The target is a DUF190 domain-containing protein from a Bryobacterales bacterium, and the sequence used here may be a single domain of it.

Target sequence: MESARMLLIFFDESDTWGDPRIPLYEAVVRVLLEEGVAGATVVRGVLGYGAAHKLTQDALSGSTADRPVMVLSIDREEKLRAVLPRIQPMITEGLVFLAGGEVLHWSGGGAAA

The binder is an antibody Fv, which starts as: VH: QVQLVESGPGLVQPSQSLSITCTVSGFSLTDYAVHWVRQSPGKGLEWLGVINDFDIIAYNAAFISRLSITKDNSKSQVFFKMNSLQPNDTAVYYCDRSSNYGRGMDYWGQGTLVTVSA VL: DVLMTQSPLSLPVSLGDQASISCRSSQTSLNSKSDKFLEWYLQKPGQSPKLLIYKVSNRAYGVPDRFSGSGSGTDFTLKISRVEAEDLGVYYCFQSLEYTQTFGGGTKLEIK

Predicted structure:
Amino acid sequence: MESARMLLIFFDESDTWGDPRIPLYEAVVRVLLEEGVAGATVVRGVLGYGAAHKLTQDALSGSTADRPVMVLSIDREEKLRAVLPRIQPMITEGLVFLAGGEVLHWSGGGAAA
Amino acid sequence: QVQLVESGPGLVQPSQSLSITCTVSGFSLTDYAVHWVRQSPGKGLEWLGVINDFDIIAYNAAFISRLSITKDNSKSQVFFKMNSLQPNDTAVYYCDRSSNYGRGMDYWGQGTLVTVSA
Amino acid sequence: DVLMTQSPLSLPVSLGDQASISCRSSQTSLNSKSDKFLEWYLQKPGQSPKLLIYKVSNRAYGVPDRFSGSGSGTDFTLKISRVEAEDLGVYYCFQSLEYTQTFGGGTKLEIK
């Protein structure tokens, strides 16, 4: 059994980063991959709101391209915390959160070797 | 002290390839993008392309068929290669940097003149 | 590609005058967040270009407050409240709103 953390990063699908500009969710995943984090997944939300207290999917006008997204990554705490100095400056409007957990099964992943 | 220095051949024969090296100091290529820009004699600035810290590259569409930008982070060098040069490719070639936060091209090299003989 | 059109091509001024340089893009940004990526550069004779303004209206480090940028959509303006001799040269706007990034054609600020 190995103690782990779940990294959760919340921002908008339309947010961009870098030069040339790319989707922020792609940039975050590329940083995690570069730093050798075991995995990451982008999840697209159907509805949400943040500090502005406005819905990100406009229910009055139907669908919008600016849906909430979340990047999800699970690894050892020391690995995720080592990458945070690169990630946190990229998130100017959003949330970065760590949750505790326990890895019960990990085939082909991690640096157990 | 941030610095970029272009090193190129000076003179190139028609239809040959141009290779220019941009050597950077005072910052890391793992943190910044590097652009290439040229200026023909008596003309304006022309953006050629950019390579970033993820090795993501954008090229000016007019040049994409003959332009290659690569880099070596450990040597602090960015490499510019352009094929099939013609006399109208005579220009001063610049490398410059930009951050990932949209703050413009804040440091430029002094430029290197490349002349394509007639 | 986005075409950036500057006007005027040449702007003769007296020292101390206000100067205004226009930059127009051939198409708007696809969303409001993208409108932020418009820059202004000054190239003095014999020198490399120097960044003046980024994200439409932000002055770069060391740029005097007599320079101001404004605009939205397709129309952008650089203003110099009191032209000094060190301000002479060619001004370029630049957009990175799209994948291919482009300079405007330049505006030469010169003494009349």

Numbering runs sequentially along each chain. Binder residues are marked heavy or light, and unmarked residues belong to the target. The site centres on a loop that presents W17, G18, D19, P20, R21 and I22. Around it lie the acidic D12, D15 and D66 and helical surfaces that include A27, R30, V31, E34, P89 and M90. All structures and outcomes here come from computation, not experiment.

In the starting design, heavy H35, heavy S98 and light Q101 hydrogen-bond to D19. The heavy chain also covers W17, P20 and I22, while the light chain holds R21 and pairs light K33 with D12 and D15. Each new design is built on and compared with the best so far, the incumbent.

We begin with heavy N100Y in CDR-H3. The asparagine rests against W17 and G18 and makes a backbone-to-backbone hydrogen bond with G18. Versus the incumbent, this variant is predicted to be by far the weaker binder. It cannot be placed reliably on the target, so we have no new contacts to inspect. A bulky ring may not fit so close to the target's backbone.

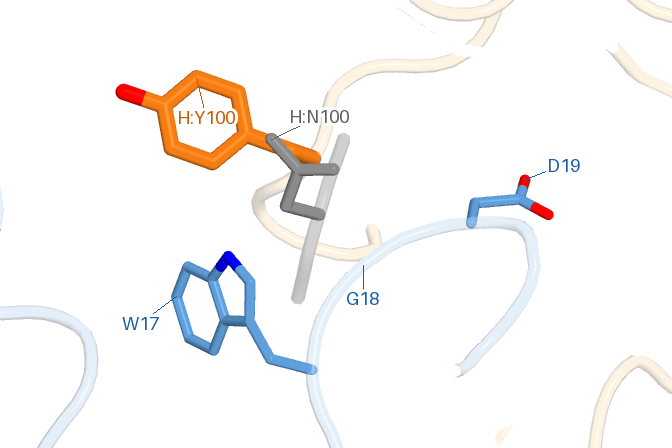
Heavy N100Y beside W17, G18 and D19, with the old side chain gray, the new one orange and target residues blue. The close-ups each come from a single predicted structure, whose polar contacts are dashed; the description keeps to bonds found in a majority of the models.

The binder is next altered by heavy N100R, replacing the same asparagine beside W17 and G18. Its predicted grip loosens. The arginine keeps contact with W17 but loses the G18 hydrogen bond and lies near R86, another positive charge. Heavy A33 also comes away from D19, heavy F54 from W17 and heavy Y101 from P89. Bulk and repulsion together probably unsettle the fit.

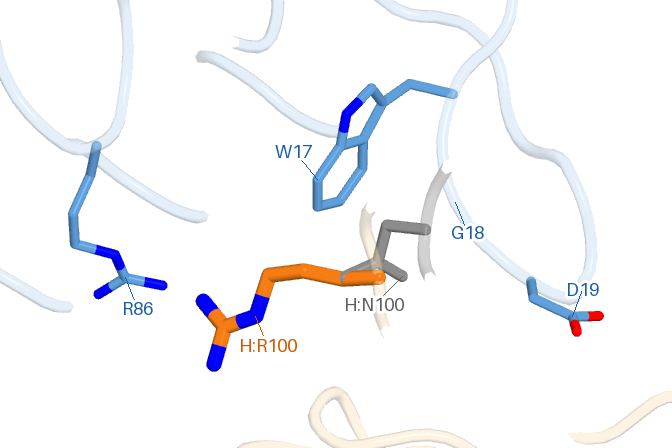
Heavy N100R with W17, G18, D19 and R86.

Now take heavy I56F/light S34G. The isoleucine in CDR-H2 lies against I22 and R30, while the serine in CDR-L1 only grazes R21. For this pair, computed binding is much lower. The phenylalanine trades R30 for P20, the glycine makes no lasting contact, and the backbones of light S96 and light L97 lose their hydrogen bonds to R21. Either the larger ring or a more flexible light-chain loop could be responsible.

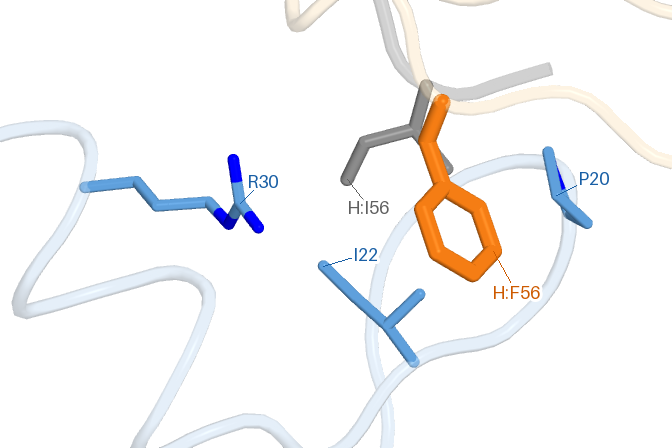
Heavy I56F with P20, I22 and R30.

Heavy F54L/N100P changes the asparagine beside W17 and G18 along with a CDR-H2 ring that spans W17, I22, A27, R30 and E34. The variant is predicted to bind about as well as the incumbent, which stays in place after a tie. The leucine meets R30 and V31, and the proline keeps both W17 and the backbone bond to G18, although light L97 loses its bond to R21. Proline has no backbone NH, so its carbonyl must accept the G18 bond. This suggests that a compact shape and a well-placed backbone matter more at heavy position 100 than the asparagine's amide.

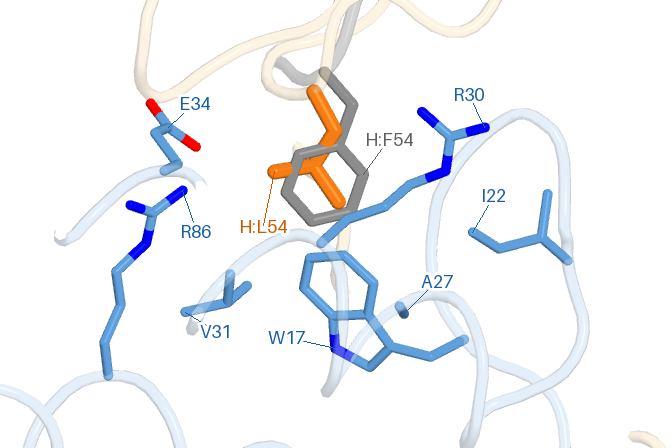
Heavy F54L among W17, I22, A27, R30, V31 and E34.

Light F37Y adds a hydroxyl to the CDR-L1 ring that leans on R21. The modelled grip stays about as it was. Tyrosine leans on R21 too, so the ring appears to do the work, with little added by the hydroxyl.

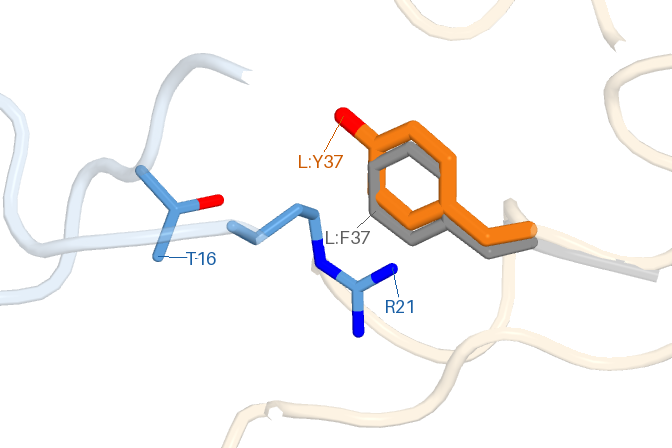
Light F37Y with T16 and R21.

Heavy N52S shortens a CDR-H2 side chain that presses on P20. For this replacement, predicted binding is higher, and the design becomes the incumbent. The serine only brushes D19 and P20, but heavy V50 now reaches D19, while heavy F54 lets go of I22. A smaller residue may let the target loop settle more closely into the binder. Notice that a side chain can help while touching less.

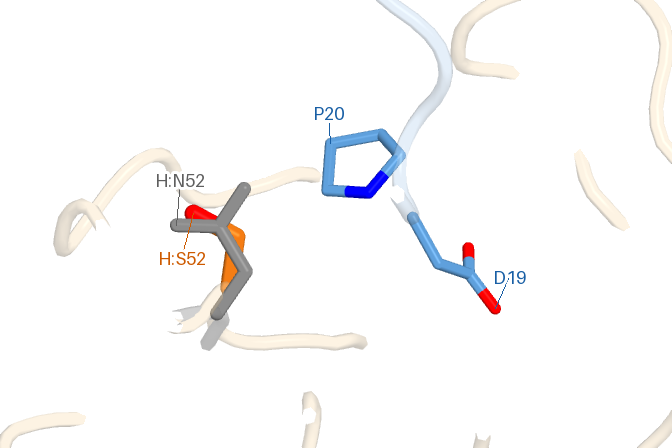
Heavy N52S with D19 and P20.

On that background comes heavy D53N/light Y99K. The aspartate in CDR-H2 hardly reaches W17, and the tyrosine in CDR-L3 sits against P20. Versus the incumbent, this variant is predicted to be the stronger binder, and both replacements are carried forward. The asparagine lies against W17, heavy F54 regains I22, and the lysine has no persistent partner. A neutral amide may suit the tryptophan better than a carboxylate does, and both changes make the binder more positive near a site rich in acidic residues. We cannot divide the credit between them.

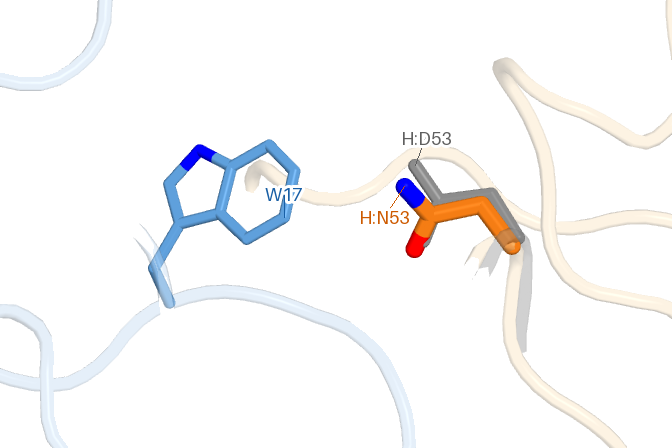
Heavy D53N with W17.

The next design is heavy S52D/S98K. The first serine skims D19 and P20, and the second, in CDR-H3, hydrogen-bonds to D19. The computed grip is greatly loosened. The aspartate contacts P20 and the lysine forms a salt bridge with D19, yet heavy A33 and heavy V50 lose D19, and heavy N53 loses W17. The long lysine may crowd the pocket, or the new acid may repel D19. A salt bridge has to be weighed against the packing lost around it.

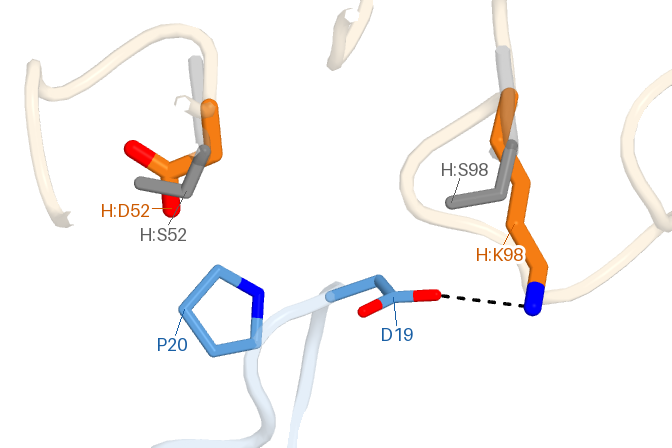
Heavy S52D/S98K with D19 and P20.

Light F37Y/L97F changes the surroundings of R21, which meets the ring of light F37 and hydrogen-bonds to the backbone of light L97 in CDR-L3. For this pair, expected binding is steady. Both interactions survive, which makes sense because a backbone bond need not depend on the attached side chain.

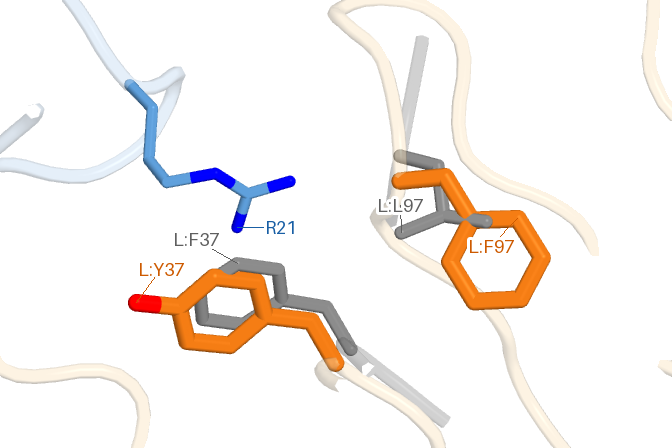
Light F37Y/L97F with R21.

Heavy S52T/N100R adds a methyl group to the serine near D19 and P20 and again replaces the asparagine at W17 and G18. Against the incumbent, it is predicted to be a much weaker binder. No dependable bound arrangement emerges. The arginine was already unfavorable alone, and a branched threonine may add crowding, though its effect is not isolated.

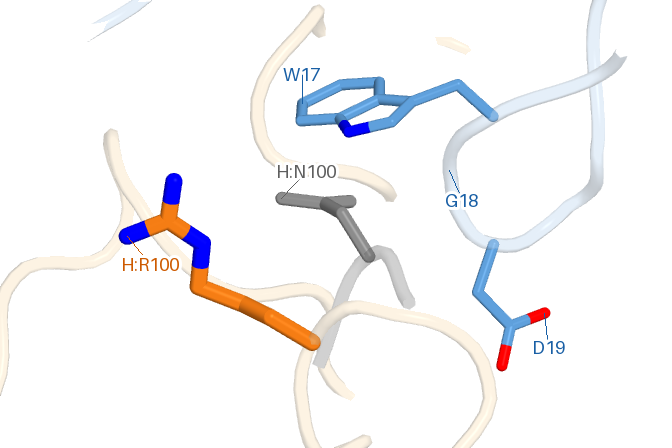
Heavy N100R, laid onto the earlier design's pose, with W17, G18 and D19.

In CDR-L1, light N31D/F37Y alters an asparagine that grazes S14 and the ring beside R21. The predicted grip is essentially unchanged. The aspartate makes no stable contact and the tyrosine stays against R21, so the light touch on S14 seems dispensable.

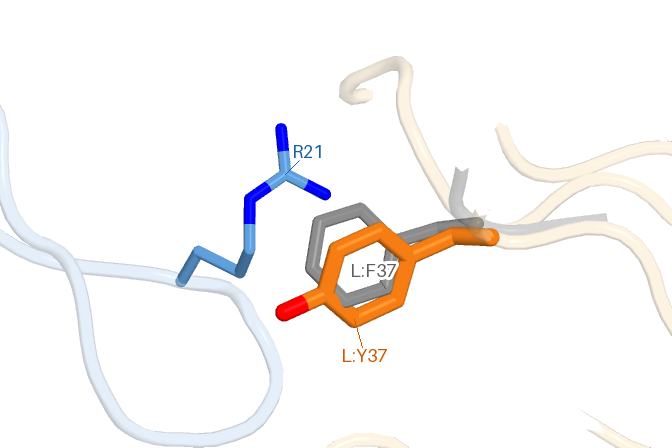
Light F37Y with R21.

Heavy N53F/light F37Q replaces the amide against W17 with a ring, and the ring against R21 with an amide. For this design, modelled binding is far lower. Each new residue keeps its predecessor's partner, while heavy F54 loses E34, so the contacts hardly explain the size of the drop. Glutamine may be a poor substitute for an aromatic face against arginine, or the added ring may displace its neighbour.

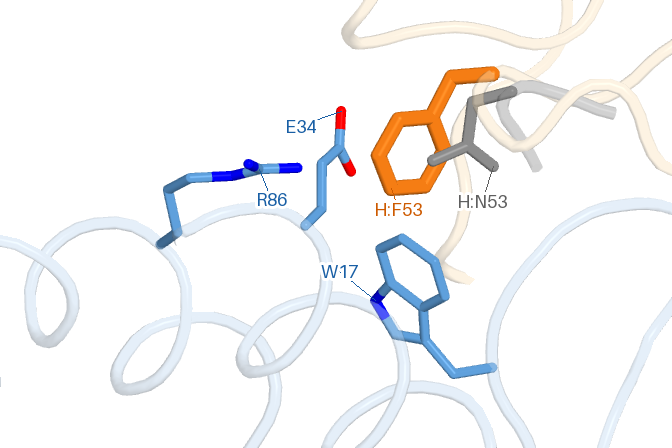
Heavy N53F with W17, E34 and R86.

Consider heavy A33F/I56L. The alanine in CDR-H1 sits against D19, and the isoleucine against I22 and R30. Versus the incumbent, the variant is expected to bind far more weakly. Its position on the target is too uncertain to give contacts. A phenyl ring could well fill the space that D19 needs, but the leucine may share the blame.

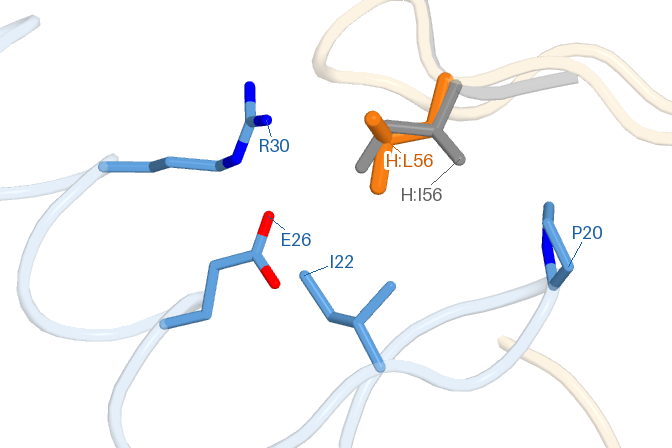
Heavy I56L, laid onto the earlier design's pose, with P20, I22, E26 and R30.

Heavy Y101F removes the hydroxyl from a CDR-H3 tyrosine that touches W17 and P89 and, in the incumbent, hydrogen-bonds to W17. The computed grip is kept much as it was. Phenylalanine loses that bond but packs against W17, P89 and M90, while heavy F54 gives up a contact with V31. Packing on this nonpolar patch seems to matter more than the hydrogen bond.

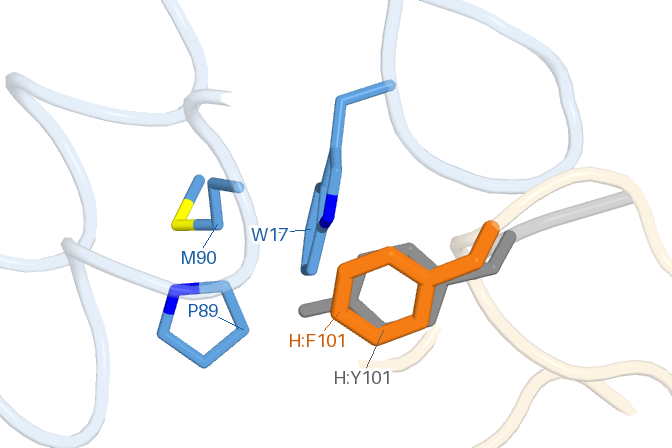
Heavy Y101F with W17, P89 and M90.

In the same loop, heavy S98I/S99N replaces the serine that hydrogen-bonds to D19 and a neighbour that scarcely touches it. For this pair, predicted binding is lower. The isoleucine lies against D19 with no polar group to offer, and the asparagine finds no lasting partner. New packing of heavy H35 on D19 and heavy Y101 on M90 does not compensate. An enclosed carboxylate generally needs hydrogen-bond donors, so the lost hydroxyl is a plausible cause, although the two replacements are not separated.

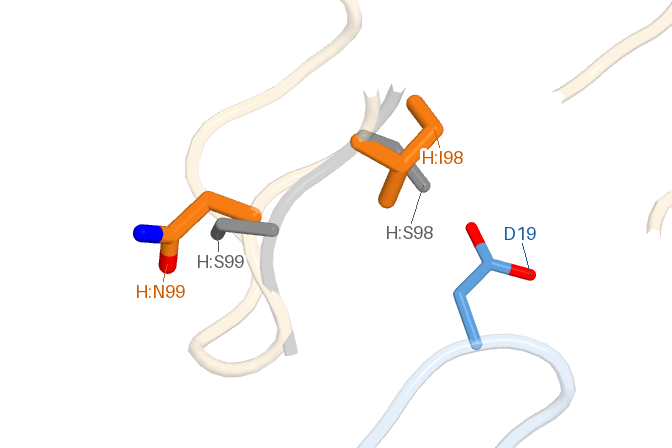
Heavy S98I/S99N with D19.

Light F37Y returns alone, now on the current incumbent, where the phenylalanine still rests on R21. The variant is predicted to be about an equally good binder. Tyrosine keeps the R21 contact, again suggesting that either ring serves.

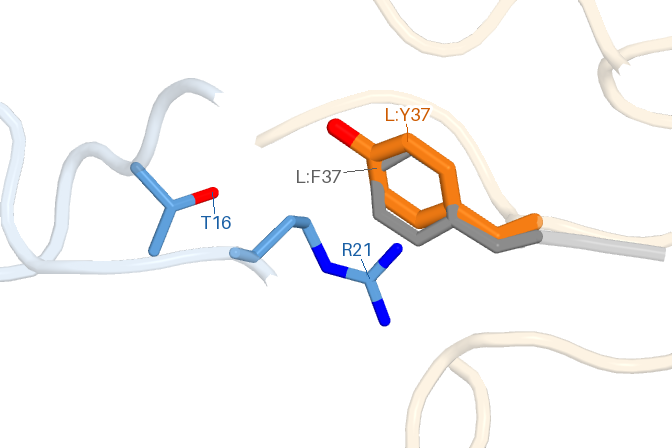
Light F37Y beside T16 and R21.

Light L30A trims a CDR-L1 leucine that has no consistent contact with the target. The modelled grip remains about the same. Alanine has none either, so this side chain probably contributes little to the interface.

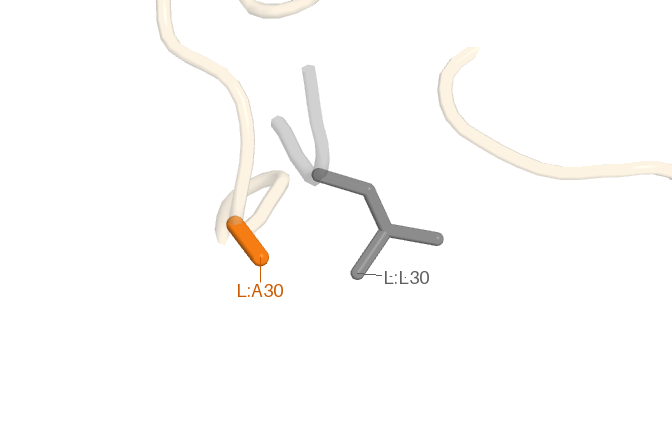
Light L30A, with no target residue near enough to be drawn.

The best design overall carries heavy N52S/D53N and light Y99K. It is predicted to bind far better than the starting design, and its interface is modelled with confidence.

Final sequence: VH: QVQLVESGPGLVQPSQSLSITCTVSGFSLTDYAVHWVRQSPGKGLEWLGVISNFDIIAYNAAFISRLSITKDNSKSQVFFKMNSLQPNDTAVYYCDRSSNYGRGMDYWGQGTLVTVSA VL: DVLMTQSPLSLPVSLGDQASISCRSSQTSLNSKSDKFLEWYLQKPGQSPKLLIYKVSNRAYGVPDRFSGSGSGTDFTLKISRVEAEDLGVYYCFQSLEKTQTFGGGTKLEIK

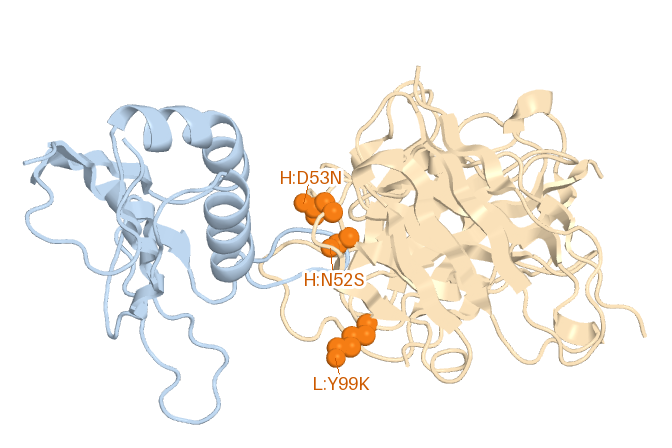
The whole final complex, with the target pale blue, the binder pale orange and the side chains that differ from the start as orange spheres.

What does this target want from a binder? The predictions favor a close-fitting pocket for D19 and P20, with hydrogen bonds to D19 from heavy H35, heavy S98 and light Q101, packing from heavy V50 and heavy A58, and small side chains at heavy 33 and heavy 52. Around W17 they favor a neutral amide at heavy 53 (tested together with lysine at light 99), a compact residue at heavy 100 whose backbone can bond to G18, and tyrosine or phenylalanine at heavy 101.

The favored design covers I22 and the nearby helix with the hydrophobic heavy F54 and heavy I56, and leucine appears tolerable at heavy 54. It holds R21 with phenylalanine or tyrosine at light 37 and the backbones of light S96 and light L97, and meets D12, D15 and D66 with the positive light K33. The predictions argue against tyrosine or arginine at heavy 100 and, on the evidence of paired replacements, against crowding D19 or taking away its hydrogen-bond donors.